Student: The target is a DUF2442 domain-containing protein from Limosilactobacillus mucosae: MEWQEVHQCMADKTAVKYKCCARSFAIHGIEDVPFMTRYIDLVPCHIDYTGHVVDIDDSEVHIAWPNNIEPINIEEYDQGW

The starting antibody Fv is: VH: EVQLVESGGGLVKPGGSLKLSCTASGFTFSEYFMSWVRQTPEKRLEWVAFIRYDRNAIYYPDTVKGRFTISRDNAENTLYLQMSSLKSEDTAIYYCARGNETAFDYWGLGTTLTVSS VL: DIQMTQSPSSLSASLGGRVTITCKASQDLNNYLAWYQHKPGKGPRLLIHYASTLQPGIPSRFSGSGSGRDYSFSISNLEPEDVATYYCLQAYYGPSFGAGTKLELK

All structures and binding effects here are computed, plausible guesses rather than measurements.

Numbering each antibody chain sequentially, is H:R55→S/H:E101→K likely to hurt the interaction?

Tutor: No, predicted binding stays about the same, so the starting design remains the parent. H:R55 loses its salt bridges to target E31 and D41, and H:R52 its hydrogen bond to Y39, while L:Y32 gains contact with F35. H:101 only grazes V33 and P34 with either charge. The H:R55 bridges seem dispensable.

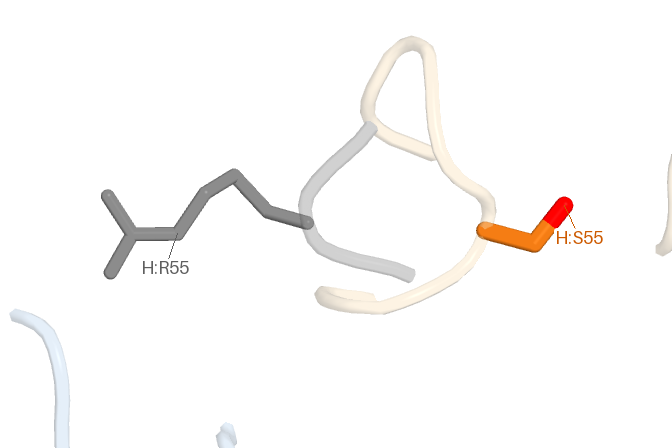
H:R55→S, with the old binder overlaid on the new pose and no target residue near enough to draw; close-ups show old side chains gray, new ones orange and target residues blue. Dashes in these pictures mark polar contacts in a single prediction; the text counts only contacts that most of the models share.

Student: Would H:N100→S/L:P95→R beat the parent at binding?

Tutor: Probably not; it is predicted to fall short, with no reliable binding mode. H:N100 only brushes target V33 and M36, but L:P95 rests on W65, where a charged arginine may fit poorly.

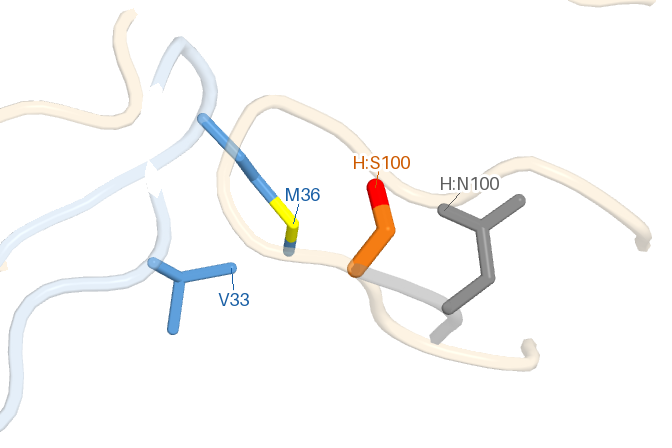
H:N100→S overlaid on the parent's pose, with target V33 and M36.

Student: What does H:T102→V/L:Y93→L do to binding?

Tutor: Predicted binding weakens, and the pose becomes uncertain. H:T102 lightly touches target P34, F35 and M36. L:Y93 hydrogen-bonds to E2 and lies against P66 and N67; leucine has neither its hydroxyl nor its flat ring, which may explain the loss.

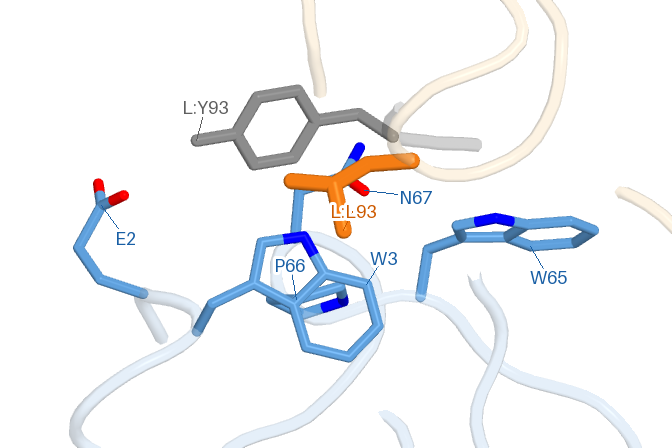
L:Y93→L overlaid on the parent's pose, with target E2, W3, W65, P66 and N67.

Student: Is H:F33→I/L:Y92→Q likely to hurt?

Tutor: Yes, it likely does, and the model cannot settle on a pose. Two rings go at once: H:F33 against target V33 and Y39, and L:Y92 against W3, to which its backbone also hydrogen-bonds. Either replacement could be responsible.

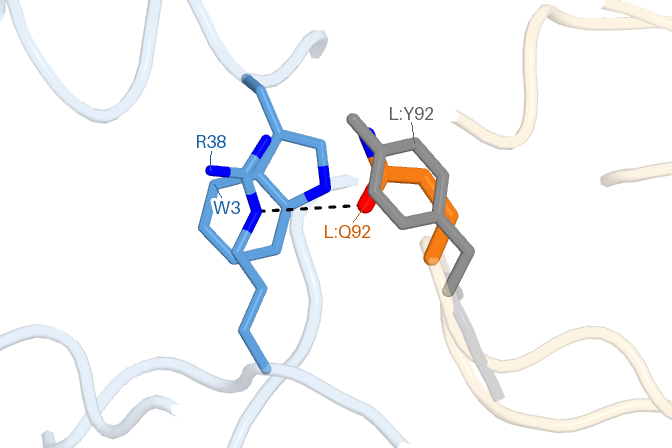
L:Y92→Q with target W3 and R38.

Student: Would H:R55→N/H:Y59→R outdo the parent?

Tutor: No, it is expected to fall far short, with no dependable pose. Losing the H:R55 salt bridges was tolerated earlier, so suspicion falls on H:Y59, whose ring covers the hydrophobic target residues I63 and W65.

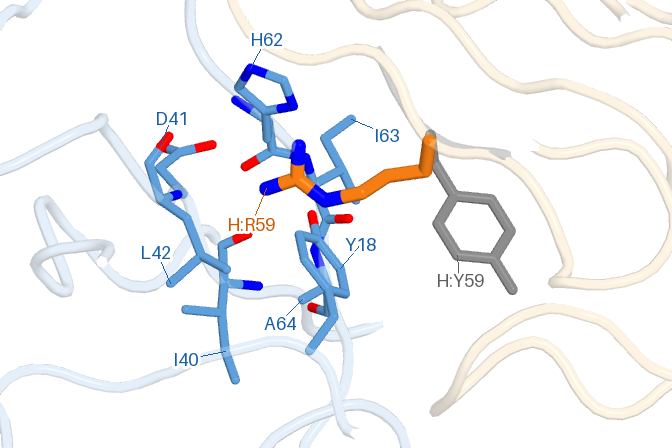
H:Y59→R overlaid on the parent's pose, with target Y18, I40, D41, L42, H62, I63 and A64.

Student: What consequence does L:H49→L/L:A91→S have?

Tutor: Predicted binding becomes stronger, and this candidate becomes the parent. Framework residue L:H49 only skimmed target F35, whereas leucine nestles against M36. In CDR-L3, serine keeps alanine's backbone hydrogen bond to T37 and adds bonds to W65 and the M36 backbone. Elsewhere, H:W47 meets W65, H:K65 meets Y18 and H:E101 meets V33, while H:F104 leaves M36. Both replacements plausibly help, one covering a greasy side chain and the other satisfying a polar backbone.

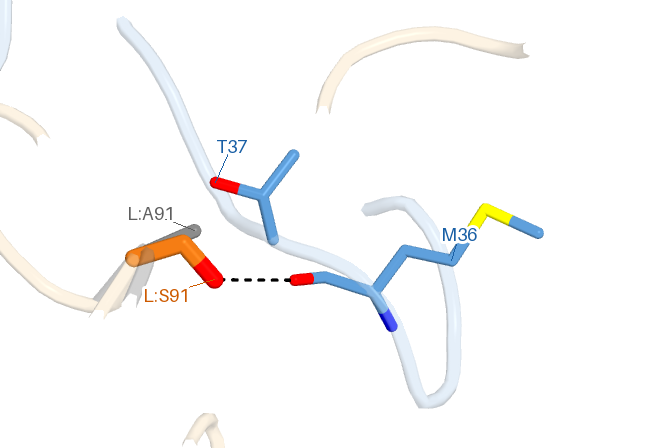
L:A91→S with target M36 and T37.

Student: Does L:L49→V/L:Y93→V harm the interaction?

Tutor: Yes, it probably does, leaving the pose unresolved. The shorter valine may not reach target M36 from L:49, and at L:93 it cannot reproduce tyrosine's hydrogen bond to E2 or its broad contact with P66 and N67.

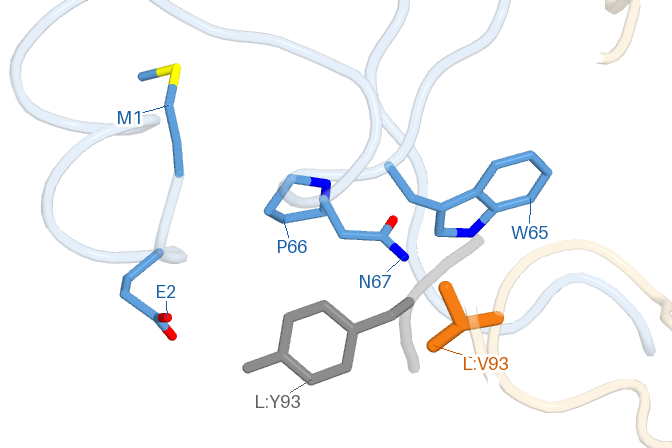
L:Y93→V with target M1, E2, W65, P66 and N67.

Student: Would H:Y59→E/L:Y50→H bind better than the parent?

Tutor: No, predicted binding is far weaker, with no convincing pose. Glutamate brings charge to where H:Y59 covers target I63 and W65, and histidine offers F35 a smaller, more polar ring than L:Y50 does. Both presumably weaken hydrophobic packing.

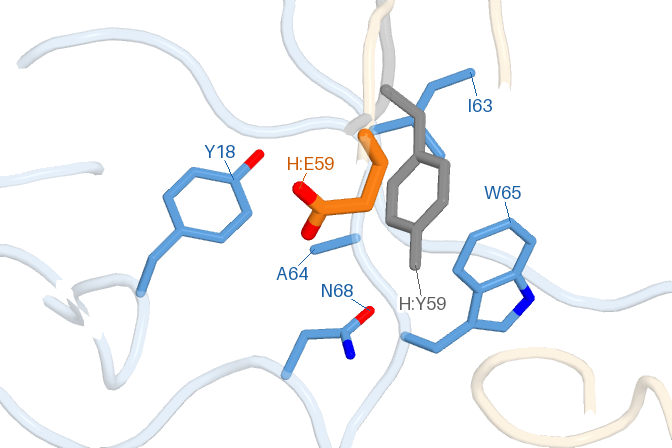
H:Y59→E with target Y18, I63, A64, W65 and N68.

Student: How does H:F33→H/H:T102→K affect binding?

Tutor: It is predicted to become much weaker, and no pose is trustworthy. In this parent H:F33 only grazes target Y39, but H:T102 hydrogen-bonds to the M36 backbone and sits against T37. A long, charged lysine may not fit that close space.

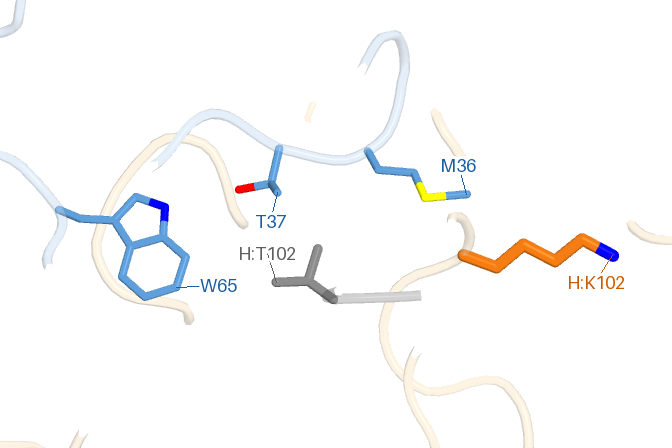
H:T102→K overlaid on the parent's pose, with target M36, T37 and W65.

Student: Is H:Y59→Q/L:Y50→L likely to do damage?

Tutor: Yes, a large loss is predicted, again without a settled pose. Glutamine is neutral beside target I63 and W65, and leucine is hydrophobic beside F35, yet the pair does not substitute for the tyrosines. Ring shape probably matters at one or both sites.

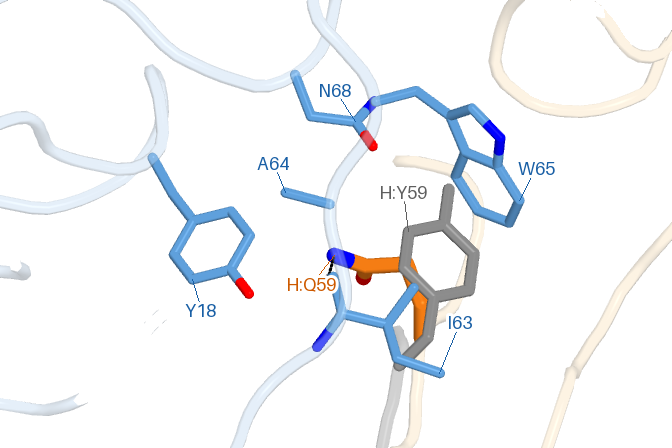
H:Y59→Q with target Y18, I63, A64, W65 and N68.

Student: Would L:Y50→I/L:Y93→I beat the parent?

Tutor: No, it is expected to trail badly, and its placement is uncertain. Branched isoleucines replace the flat rings on target F35 and on P66 and N67, and neither can hydrogen-bond to E2 as L:Y93 does. Hydrophobicity alone seems insufficient.

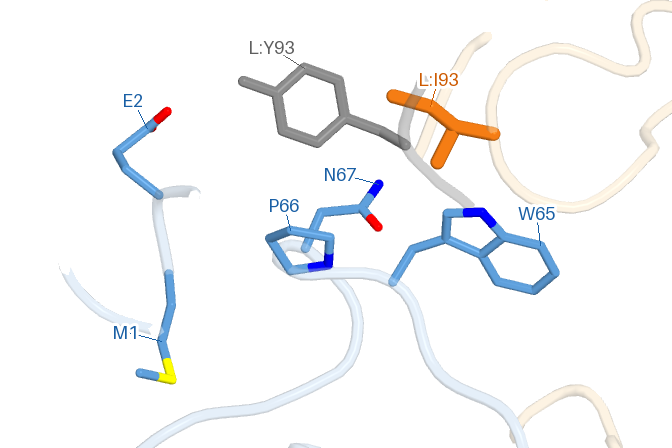
L:Y93→I with target M1, E2, W65, P66 and N67.

Student: What follows from H:F33→L/H:N100→G?

Tutor: Modelled binding drops sharply, with no clear pose. H:N100 now leans on target M36, so glycine removes a contact and may loosen CDR-H3. The light touch of H:F33 on Y39 explains little by itself.

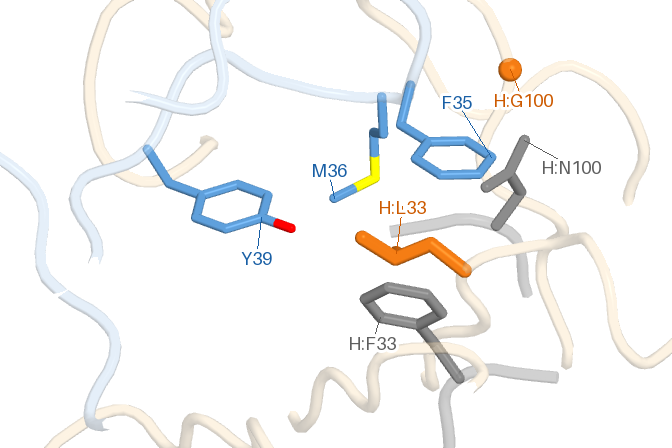
H:F33→L/H:N100→G with target F35, M36 and Y39.

Student: Is H:I58→D/L:G94→R likely to hurt?

Tutor: Yes, probably severely, and no reliable pose emerges. Both original residues bind through their backbones, H:I58 to target I63 and L:G94 to N67. Side chains can still disturb such bonds, and arginine in place of glycine may crowd or reshape the loop.

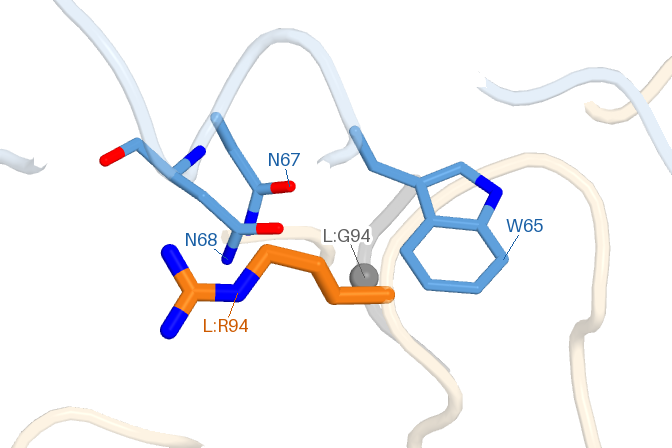
L:G94→R overlaid on the parent's pose, with target W65, N67 and N68.

Student: Would H:F33→L/L:Y93→R surpass the parent?

Tutor: No, it is predicted to fall far behind, with its pose in doubt. Arginine could in principle pair with target E2, but it gives up the ring against P66 and N67. H:F33, near Y39, loses its ring too, so the blame cannot be divided.

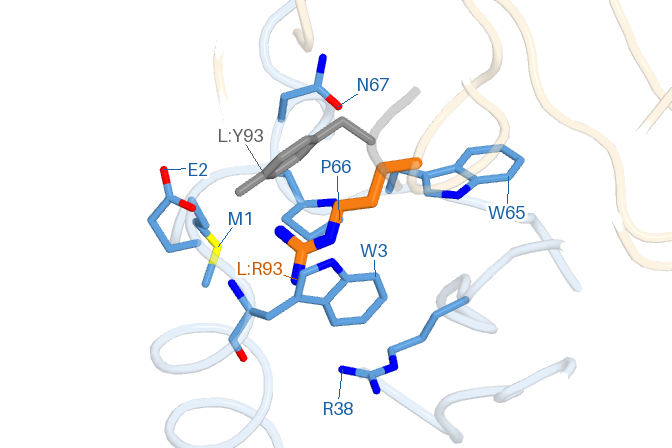
L:Y93→R overlaid on the parent's pose, with target M1, E2, W3, R38, W65, P66 and N67.

Student: What consequence does L:Y92→D/L:P95→F have?

Tutor: Predicted binding strengthens, making this the new parent. Aspartate keeps tyrosine's packing and backbone bond with target W3, adds another hydrogen bond to it, and forms a salt bridge with R38. Phenylalanine covers T37 as well as the W65 that proline touched. H:F33 gains V33 and M36, and H:F104 regains M36, while the H:I58 backbone bond and the H:W47 and H:K65 contacts disappear. Charge pairing and broader packing may both contribute.

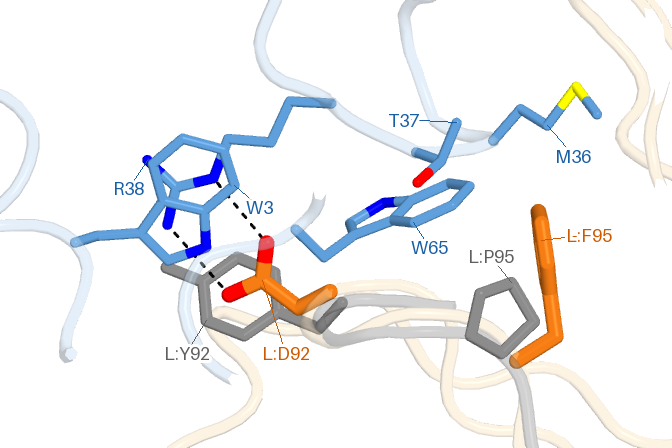
L:Y92→D/L:P95→F with target W3, M36, T37, R38 and W65.

Student: Is H:A103→G/L:T53→N likely to harm binding?

Tutor: No, it should help greatly, according to the prediction, and it becomes the parent. Glycine only grazes target M36, which alanine pressed against, and asparagine brushes F35, where threonine made no lasting contact. H:E101 gains contact with P34. These small shifts hardly explain so large a gain; perhaps glycine lets CDR-H3 settle better.

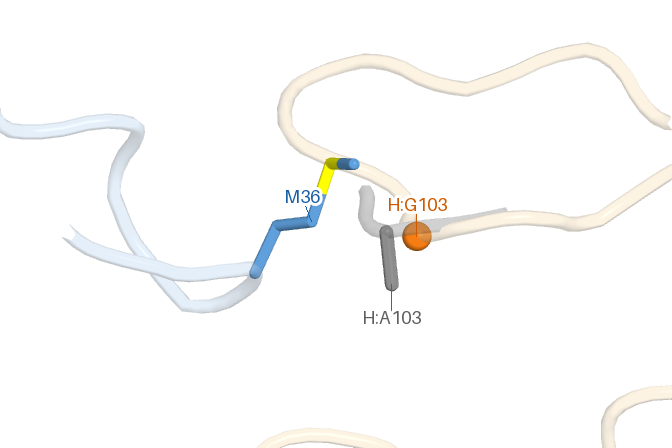
H:A103→G with target M36.

Student: Would H:G103→L/L:Y93→H beat that parent?

Tutor: No, it is predicted to fall far short. Leucine does pack against target M36, and H:W47 regains W65, but H:F104 loses M36 and H:E101 loses P34, suggesting crowding. Meanwhile L:Y93 spans E2, W3, P66 and N67 and hydrogen-bonds to the W3 backbone, whereas histidine keeps only P66.

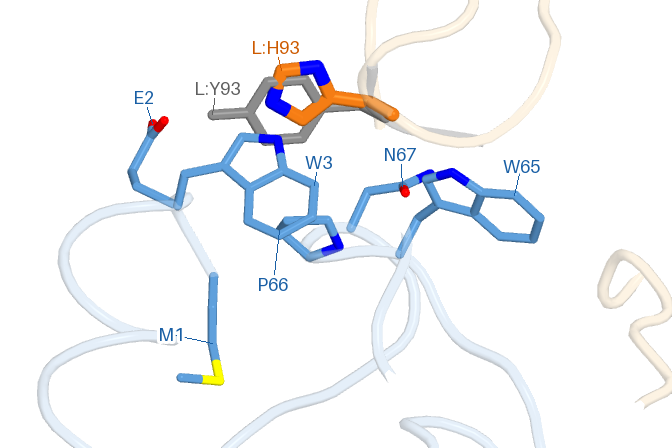
L:Y93→H with target M1, E2, W3, W65, P66 and N67.

Student: What does H:F33→H/L:N30→D do to binding?

Tutor: Predicted binding weakens. Aspartate turns a glancing contact with target R38 into a salt bridge, but histidine only skims V33, where phenylalanine covered V33, M36 and Y39. The lost packing apparently outweighs the new charge pair.

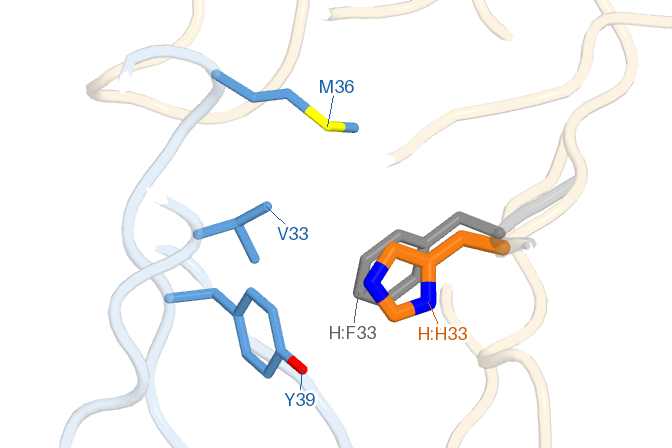
H:F33→H with target V33, M36 and Y39.

Student: Which design comes out best overall?

Tutor: The one carrying H:A103→G/L:H49→L/L:A91→S/L:Y92→D/L:P95→F/L:T53→N, which has a confidently modelled interface and far better predicted binding than the start: VH: EVQLVESGGGLVKPGGSLKLSCTASGFTFSEYFMSWVRQTPEKRLEWVAFIRYDRNAIYYPDTVKGRFTISRDNAENTLYLQMSSLKSEDTAIYYCARGNETGFDYWGLGTTLTVSS VL: DIQMTQSPSSLSASLGGRVTITCKASQDLNNYLAWYQHKPGKGPRLLILYASNLQPGIPSRFSGSGSGRDYSFSISNLEPEDVATYYCLQSDYGFSFGAGTKLELK

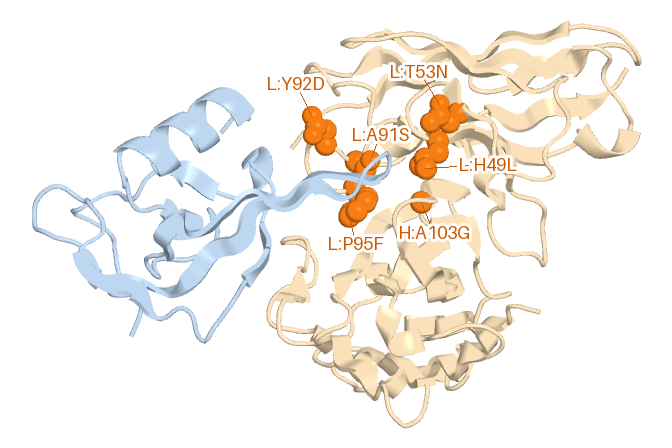
The final complex, with the target pale blue, the binder pale orange and side chains differing from the start as orange spheres.

Student: What does this target want from a binder?

Tutor: The predictions favor aromatic cover for its hydrophobic surface. Target F35 through R38 is central: L:Y32, L:Y50 and L:L49 meet F35, while H:F33 and H:F104 meet M36. H:F50 and H:A57 lie on I63, H:Y59 and L:F95 on W65, and L:Y93 spans E2, W3, P66 and N67.

They also favor well-placed polar groups: a small hydroxyl at L:91 for the M36 backbone, an acid at L:92 for W3 and R38, and the retained H:R52 opposite D41. Glycine appears to suit H:103.

They argue against replacing the rings at H:33, H:59, L:50 and L:93, against bulk at H:102, H:103 and L:94, and against trading packing for a salt bridge. Since every candidate pairs two replacements, each single-position preference remains an inference.